Client: My target is the serine/threonine-protein kinase StkP from Planctomycetota: MQPSTLPRSEISNSAKTNSAKTNAAKAVRVGSRLGKYRLDRRIGRGGFADVYAATDTLLSIKVALKIPNMRWVTDDLISEFRREAKLTMSLEHPGILPIRDASFIDGNFVIVSPLATRTLDERIKKRMSFETAFEFTAELLDATAHAHSRGVIHCDIKPENVLLFRDPDTNTDTLRLTDFGIAKAAQKTISGSGTGTLGYMAPEQAMGKPSKRSDVFSIGLIAYRMLSSHWPEYPFEWPFPGSAAIRKRVHPSVIAIIQKSVAIKPRERFADAEKMAQAWEKSRLKAFRFARRDRN

The starting design is an 83-residue minibinder: SREEYLIYFRWALALFKSQMIALGELLDHIKSQGKMSKDDREELEQILKNLGTLARWIKYTYDKYINTPGPVSAEAMEELKKQ

The two are predicted to dock like this:
Amino acid sequence: MQPSTLPRSEISNSAKTNSAKTNAAKAVRVGSRLGKYRLDRRIGRGGFADVYAATDTLLSIKVALKIPNMRWVTDDLISEFRREAKLTMSLEHPGILPIRDASFIDGNFVIVSPLATRTLDERIKKRMSFETAFEFTAELLDATAHAHSRGVIHCDIKPENVLLFRDPDTNTDTLRLTDFGIAKAAQKTISGSGTGTLGYMAPEQAMGKPSKRSDVFSIGLIAYRMLSSHWPEYPFEWPFPGSAAIRKRVHPSVIAIIQKSVAIKPRERFADAEKMAQAWEKSRLKAFRFARRDRN
Amino acid sequence: SREEYLIYFRWALALFKSQMIALGELLDHIKSQGKMSKDDREELEQILKNLGTLARWIKYTYDKYINTPGPVSAEAMEELKKQ
């Protein structure tokens, strides 16, 4: 049974009778219109929201729309998305996906953002040079360090939440971290947010005690996957698969940074992304020299 | 180490519990709709895959903890049995 499609703002009476206490929302599907936006394709499905590639038919530009999943649409969920939008807007950083707009359209809460070329999840499945992997890790660390300096823990850093944008001037990709949303901490049941890939969540985070060190763990796993082309899997015992190959291309100092970042005990990791970033940058010159020594 | 296997066990168990709750919510949703959408089917398949993977991890870490030399905590043993 679907509630009526009337906008939430038009339903003010306390005696609302549809099966949800929320306002009826217009069904969202590819090919339909949502206000001025034409939904061109669904490009992502999260636990609580779907992401669509869309066309702003007024401005003739492509955008991304993040829209609550109708399966769990409640006032509480809408409040969490509103909080995500406010939080993301407060973080202003070149490595963090900006929000262009957040509004209700036909009874749906809609977050509008720039449309990425692809995700890191798509990119990481293809060959990646040492230099690209190192720079992507550095960019991810810078964005996360910015959030950490403002007391924000991401809690869901994974390749699907790292977006790539092609810079036409340099013909290279830059990355922007997205989905700063919902703190999936101990106060809320983590269970409802545990969809998808199991491989990036730190142990303490899974047990409801996330910290900045949890984000460090996730970044370390991503860095390892980019450098090794191997997916670390539970139980995440060091050394990870692909370690022999990575030792040929990657300087021991970089490997040590990754090893520290993925320690199962949080106190053995870097305290935050800034500390990891400092170590990462300190290794740059010798790491690049090391990677080039066998190519001549 | 023995202590690290207990951390791994607790980790896998927390993830398993979260997937069981997600499964229950998904099944309730499907029942309320009277049919299973393509999206529901994909989510169900992913949850079942996750549960299978996590069950193997739980067994593996339990066996490792029991078979690794070291002190045996009565509290740790009770926690393992309850889980």
């Amino acid at each position: 049974m679907q509630p009526s499609t009337l906008p939430r703002s038009e339903i003010s009476n306390s005696a609302k009778t549809n099966s949800a206490k929320t306002n009826a929302a217009k069904a969202v599907r590819v090919g339909s219109r949502l206000g001025k936006y034409r939904l061109d394709r669904r490009i992502g499905r999260g636990g609580f929201a779907d992401v669509y590639a869309a066309t702003d038919t007024l401005l003739s530009i492509k955008v991304a729309l993040k829209i609550p999943n109708m399966r769990w649409v409640t006032d509480d969920l809408i409040s969490e998305f509103r909080r995500e939008a406010k939080l993301t807007m407060s973080l202003e950083h070149p490595g963090i996906l900006p929000i262009r707009d957040a509004s209700f359209i036909d009874g749906n809460f809609v977050i509008v953002s720039p449309l990425a070329t692809r995700t890191l999840d798509e990119r990481i499945k293809k060959r990646m040079s040492f230099e690209t992997a190192f720079e992507f890790t550095a960019e991810l660390l810078d964005a996360t360090a910015h959030a950490h300096s403002r007391g924000v823990i991401h809690c869901d850093i994974k390749p699907e939440n790292v977006l790539l944008f092609r810079d036409p001037d340099t013909n290279t990709d830059t990355l922007r971290l997205t989905d700063f949303g919902i703190a999936k901490a101990a106060q809320k049941t983590i269970s409802g947010s545990g969809t998808g890939t199991l491989g990036y969540m730190a142990p303490e985070q899974a047990m409801g005690k996330p910290s900045k060190r949890s984000d460090v763990f996730s970044i370390g796993l991503i860095a390892y996957r980019m450098l090794s082309s191997h997916w670390p899997e539970y139980p995440f015992e060091w050394p990870f698969p692909g370690s022999a190959a990575i030792r040929k291309r990657v300087h021991p100092s970089v490997i040590a940074i990754i090893q520290k970042s993925v320690a199962i005990k949080p106190r053995e990791r870097f305290a935050d992304a800034e500390k990891m970033a400092q170590a990462w940058e300190k290794s740059r010159l010798k790491a690049f020299r090391f990677a080039r020594r066998d190519r001549n | 180490s023995r202590e690290e296997y207990l951390i791994y066990f607790r980790w896998a168990l927390a993830l398993f519990k979260s997937q069981m709750i997600a499964l229950g919510e998904l099944l309730d949703h499907i029942k309320s709709q009277g049919k299973m959408s393509k999206d529901d089917r994909e989510e169900l398949e992913q949850i079942l895959k996750n549960l299978g993977t996590l069950a193997r991890w739980i067994k593996y870490t339990y066996d490792k903890y029991i078979n690794t030399p070291g002190p045996v905590s009565a509290e740790a043993m009770e926690e393992l049995k309850k889980q």

Where do they meet?

Consultant: Mostly along target loops. The binder's first helix lies against the target's Pro203, Ala206, Tyr234 to Glu237, and Ile264. Its second reaches target Leu198 and Tyr234 and sets acidic side chains against target Arg42, Arg45 and Arg71. Every structure and binding effect here is computed, not measured.

Client: What happens with methionine in place of the binder's Ile21 and lysine in place of Ala22?

Consultant: Predicted binding is about the same, so the start remains our reference, the best design so far. Both original residues only graze target Ser191, and neither replacement finds a steady partner, which suggests little is at stake there.

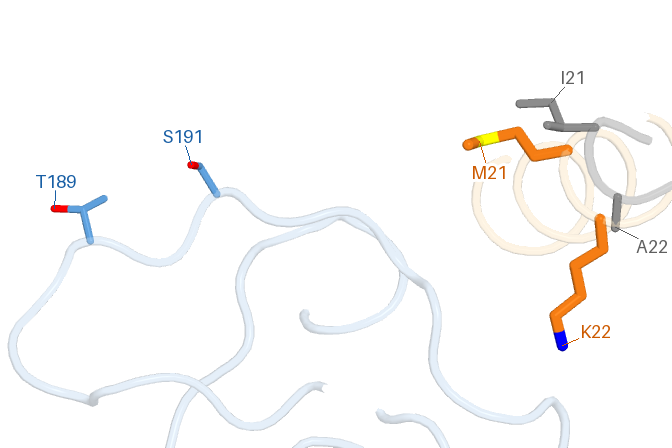
Methionine and lysine in place of Ile21 and Ala22 near target Thr189 and Ser191, with old side chains gray, new ones orange and target residues blue. The close-ups each come from a single predicted structure, whose polar contacts are dashed; the text goes by what most predictions agree on, which may be fewer bonds.

Client: And phenylalanine in place of Trp11, with alanine in place of Tyr60?

Consultant: The modelled interaction hardly changes. Phe11 stays against target Pro203 and Tyr234 but lacks the ring nitrogen for tryptophan's hydrogen bond to the target's Met201 backbone. Ala60 lets go of target Pro235, while binder Lys64 gains a salt bridge to target Glu237, perhaps compensating.

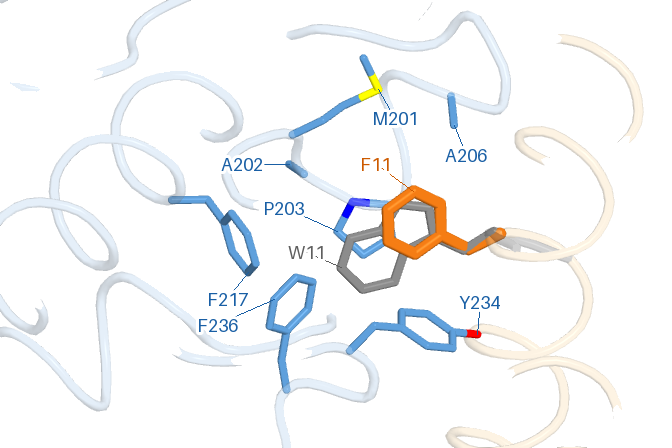
Phenylalanine in place of Trp11, among target Met201, Pro203, Phe217 and Tyr234.

Client: What about leucine in place of Trp57 and asparagine in place of Tyr60?

Consultant: This mutant is computed to be neutral. Leucine keeps tryptophan's contact with target Tyr234, so a smaller hydrophobic group may suffice. Asn60 loses touch with target Pro235.

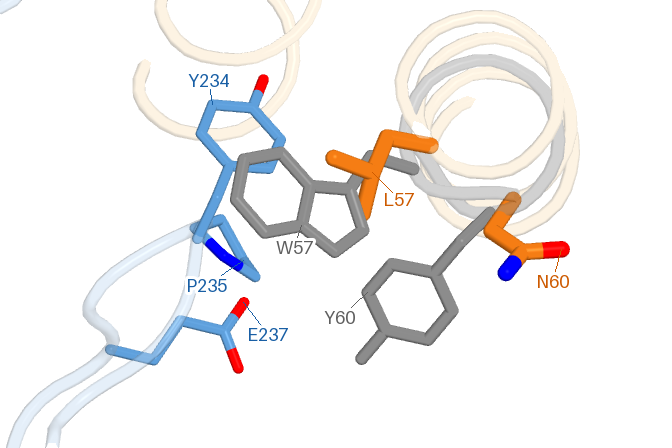
Leucine and asparagine in place of Trp57 and Tyr60, beside target Tyr234, Pro235 and Glu237.

Client: Valine in place of Leu15?

Consultant: Predicted binding holds level. Leucine rests on target Ala206, whereas the shorter valine only skims it and target Leu198. That looser fit appears tolerable.

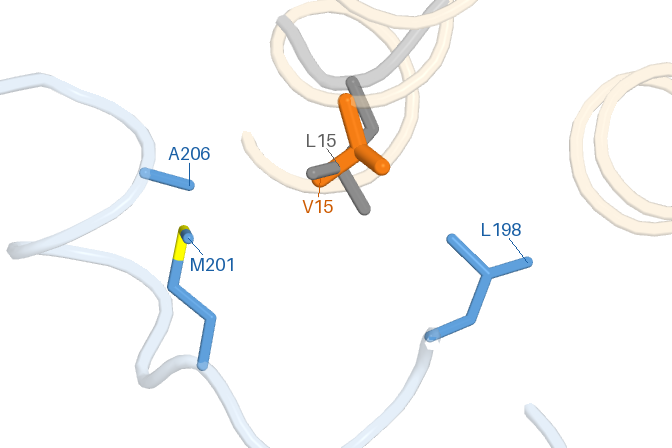
Valine in place of Leu15, near target Leu198, Met201 and Ala206.

Client: Glutamine in place of Tyr8?

Consultant: The modelled interaction gets much stronger, and this becomes the reference. Tyrosine lies against target Tyr234, Pro235, Glu237 and Ile264, hydrogen-bonding to the Pro235 backbone. Glutamine keeps the Ile264 contact and instead bonds to the backbone of target Phe236. The binder shifts, and its Glu3 pairs with target Lys265. A slimmer, flexible amide probably suits this loop's backbone better than a bulky ring.

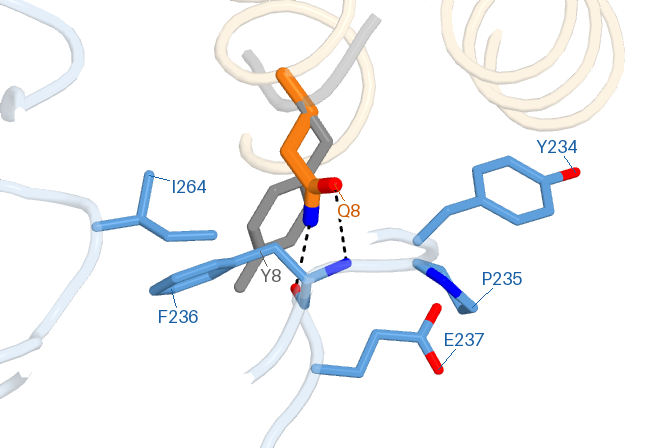
Glutamine in place of Tyr8, beside target Tyr234, Pro235, Phe236 and Ile264.

Client: How does valine in place of Ser18 fare?

Consultant: It is predicted to bind worse, so serine stays. Ser18 has no steady partner in the reference, while valine meets target Ile190 and the binder moves. That added hydrophobic contact does not explain the loss, though accommodating a branched side chain might disturb the fit.

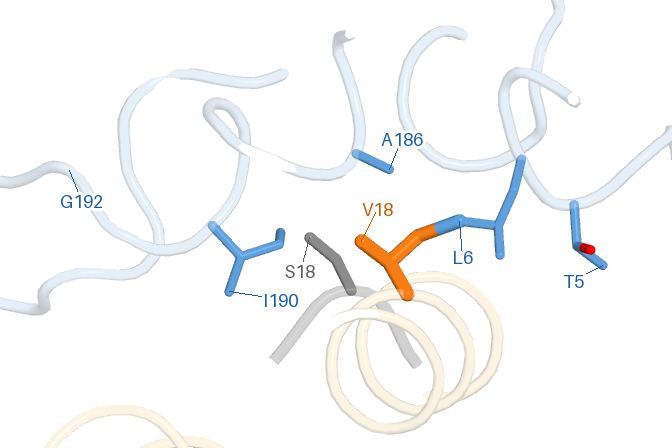
Valine in place of Ser18, near target Ala186, Ile190 and Gly192.

Client: Alanine in place of Trp11?

Consultant: That mutation is computed to be highly favorable and is carried forward. Alanine gives up the hydrogen bond to target Met201 and contacts with target Ala202, Phe217 and Phe236, sitting against target Pro203 and Tyr234. The binder resettles, bringing its Glu4, Tyr5 and Gln8 onto target Ile264, Pro235 and Tyr234, respectively. Removing bulk seems to let the start of the helix seat better.

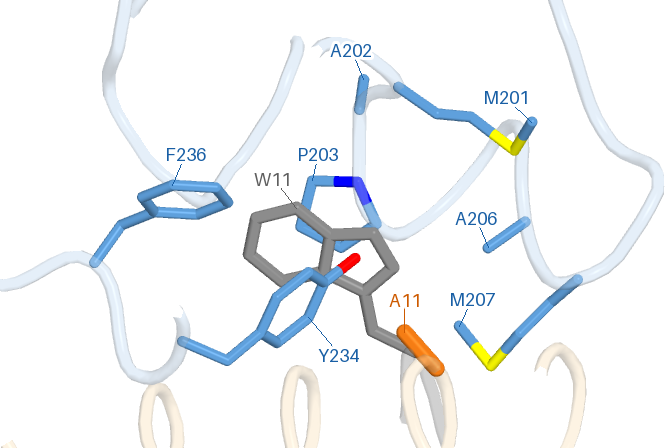
Alanine in place of Trp11, among target Met201, Pro203, Tyr234 and Phe236.

Client: Glutamine in place of Glu25, together with lysine in place of His29?

Consultant: The modelled interaction gets weaker, and the reference stands. Binder position 25 has no steady contact either way. His29 rests against target Arg71 and Trp72, whereas lysine loses that fit and puts a positive charge near Arg71. Repulsion is plausible, but the mutations come together and the binder also shifts.

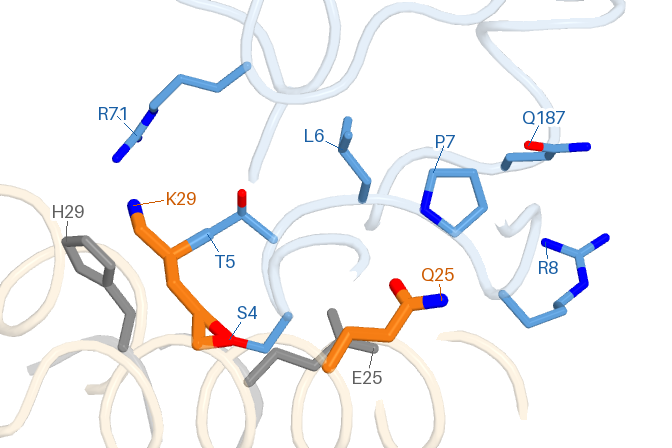
Glutamine and lysine in place of Glu25 and His29, with target Arg8, Arg71 and Gln187.

Client: Aspartate in place of Glu43 and lysine in place of Tyr60?

Consultant: This mutant is predicted to bind better and takes over as the reference. Glu43 only brushes target Arg45 and Thr195; the shorter aspartate forms salt bridges with target Arg45 and Arg71 and settles against Thr195. Lys60 leans on target Pro235, which tyrosine by now hardly reaches. Better charge pairing may contribute, though neither mutation is tested alone.

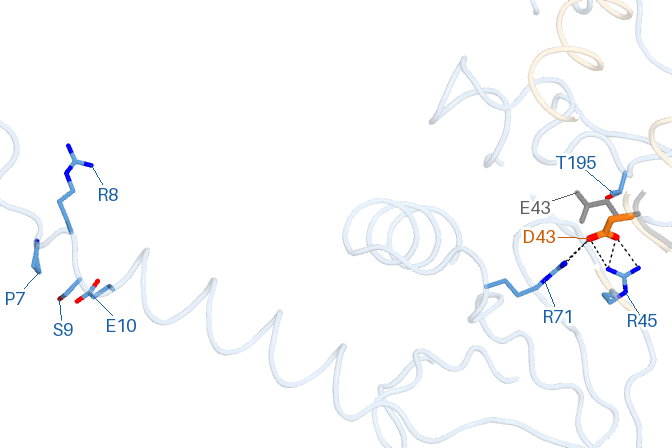
Aspartate in place of Glu43, near target Arg45, Arg71 and Thr195.

Client: What about alanine in place of Gln8 and tryptophan in place of Ala11?

Consultant: The pair is computed to be strongly unfavorable and is dropped. Ala8 has a backbone hydrogen bond with target Tyr234 but loses glutamine's bond to target Phe236. Tryptophan regains target Phe217 and Phe236, while binder Glu4 and Tyr5 leave target Ile264 and Pro235. This fits the earlier single mutants, although the blame cannot be divided.

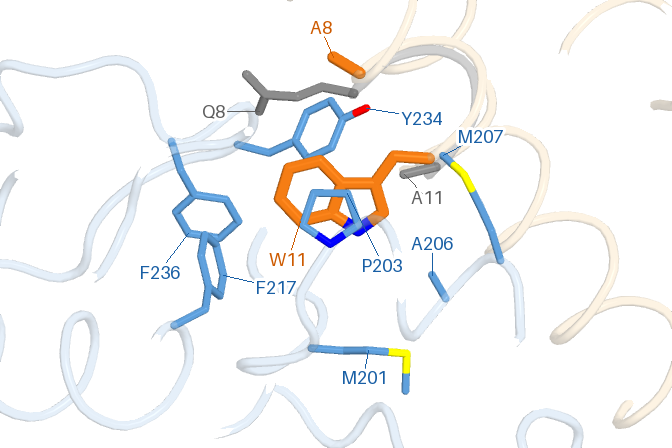
Alanine and tryptophan in place of Gln8 and Ala11, among target Pro203, Phe217, Tyr234 and Phe236.

Client: Lysine in place of Gln46?

Consultant: Predicted binding is essentially unchanged. Both side chains touch target Thr195. Lysine also brings its charge near target Arg45, so a like-charged neighbor apparently need not be costly.

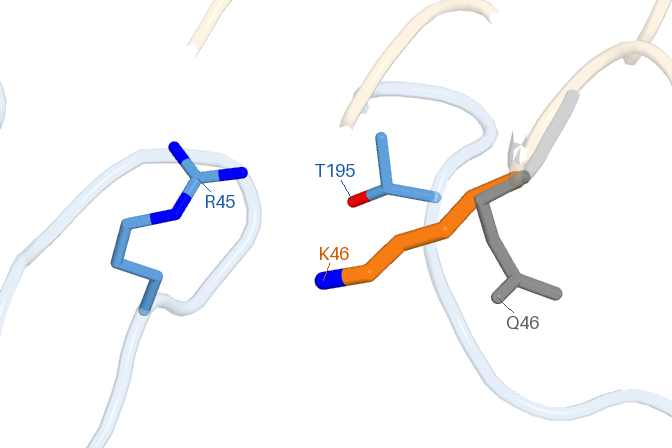
Lysine in place of Gln46, beside target Arg45 and Thr195.

Client: Threonine in place of Arg10, with methionine in place of Leu54?

Consultant: The modelled interaction gets stronger, and both enter the reference. Threonine sits against target Met207, which arginine only grazes, and methionine retains leucine's contact with target Leu198. Binder Tyr5, Ile7 and Thr61 pick up target Glu237, Lys265 and Tyr234, respectively. The benefit may be a closer fit along both helices, with neither mutation's share known.

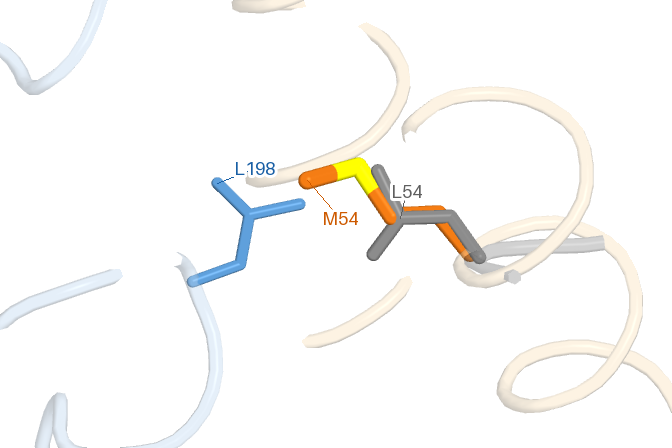
Methionine in place of Leu54, beside target Leu198.

Client: Histidine in place of Glu25?

Consultant: It is computed to make little difference. Glutamate skims target Trp72 and Gly192, and histidine only skims Trp72, consistent with a peripheral position.

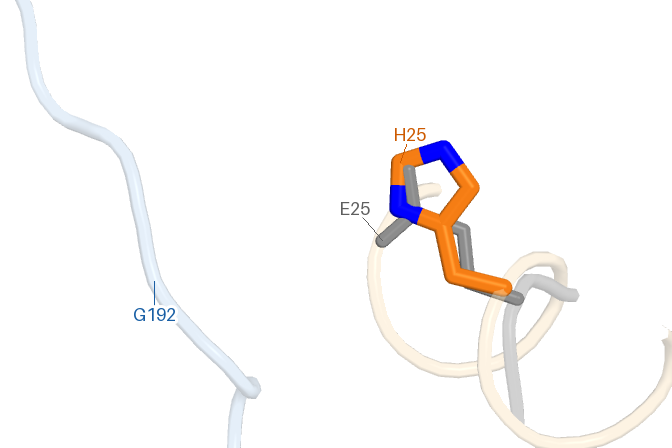
Histidine in place of Glu25, near target Gly192.

Client: And leucine in place of Glu25, with aspartate in place of Glu42?

Consultant: The mutant is predicted to bind about as well as the reference. Leucine makes fuller contact with target Trp72, but the shorter Asp42 loses the salt bridge to target Arg45. The effects may cancel, or both may be small.

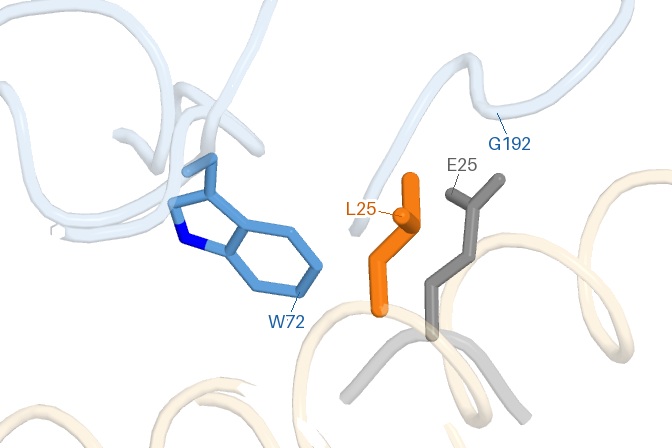
Leucine in place of Glu25, near target Trp72 and Gly192.

Client: Serine in place of Ala11 and alanine in place of Leu26?

Consultant: The modelled strength stays similar. Serine keeps alanine's contacts and adds hydrogen bonds to target Tyr234 and the Pro203 backbone, while Ala26 loses leucine's glancing contact with target Arg71 and Trp72. Serine seems small enough to fit, though its new bonds may merely repay the cost of shedding water.

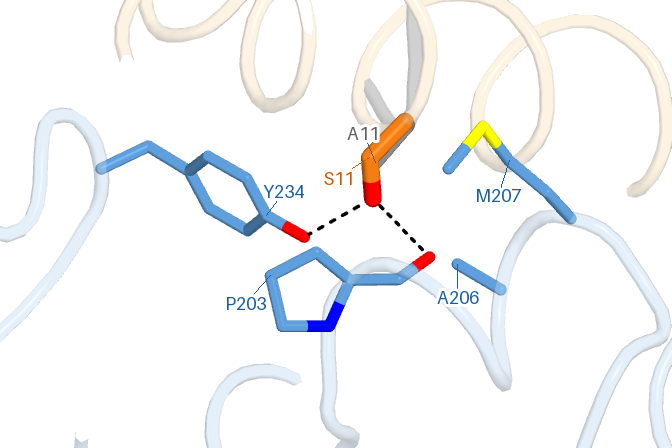
Serine in place of Ala11, among target Pro203, Ala206, Met207 and Tyr234.

Client: Leucine in place of Glu4 and aspartate in place of Glu79?

Consultant: Together they are computed to be neutral. Leucine keeps contact with target Ile264, adds target Lys265 and removes a negative charge near target Glu268. On the binder's third helix, Asp79 preserves the contact with target Met207 and the salt bridge to target Lys209. The contacts leave the lack of gain unexplained.

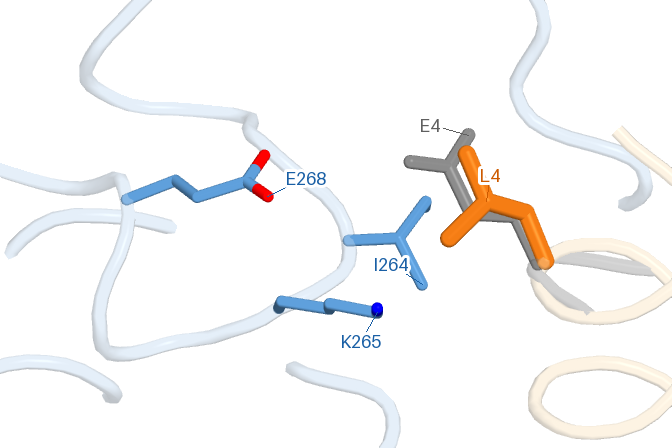
Leucine in place of Glu4, beside target Ile264, Lys265 and Glu268.

Client: Tyrosine in place of Glu25 and glutamine in place of Glu79?

Consultant: Predicted binding scarcely moves, so neither is kept. Tyrosine, like glutamate, only brushes target Trp72. Gln79 stays against target Met207 but loses the salt bridge to target Lys209, suggesting that pairing is dispensable.

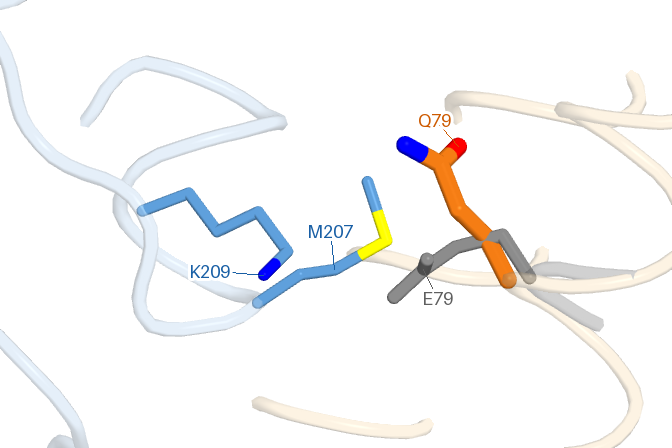
Glutamine in place of Glu79, beside target Met207 and Lys209.

Client: Which design comes out best overall?

Consultant: The one carrying Gln8, Thr10, Ala11, Asp43, Met54 and Lys60. It is predicted to bind far better than the start, with a confidently modelled interface: SREEYLIQFTAALALFKSQMIALGELLDHIKSQGKMSKDDREDLEQILKNLGTMARWIKKTYDKYINTPGPVSAEAMEELKKQ

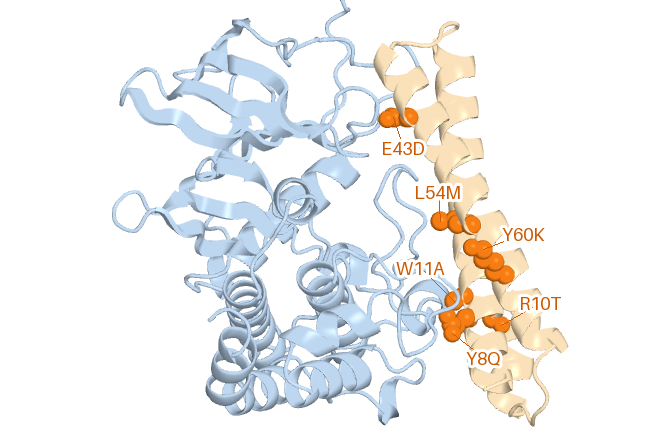
The whole final complex, with the target pale blue, the binder pale orange and side chains that differ from the start as orange spheres.

Client: So what does this target want from a binder?

Consultant: The predictions most clearly favor glutamine at binder position 8, bonding to the target's Phe236 backbone, and a small residue at 11, alanine or perhaps serine, against target Pro203 and Tyr234.

Less directly, they favor acidic residues at binder positions 39, 40, 42 and 43, facing the target's Arg42, Arg45 and Arg71. The best model also has hydrophobic side chains at 54 and 57 against target Leu198 and Tyr234, Thr10 against target Met207, and Lys60 against target Pro235. Support for Thr10, Asp43, Met54 and Lys60 comes only from paired mutations.

Binder position 25 appears tolerant. The predictions argue against tyrosine at 8, a large aromatic at 11, valine at 18 and, less certainly, lysine at 29 beside target Arg71. Here they favor side chains that let the helices seat well, even when a bulkier one would touch more of the target.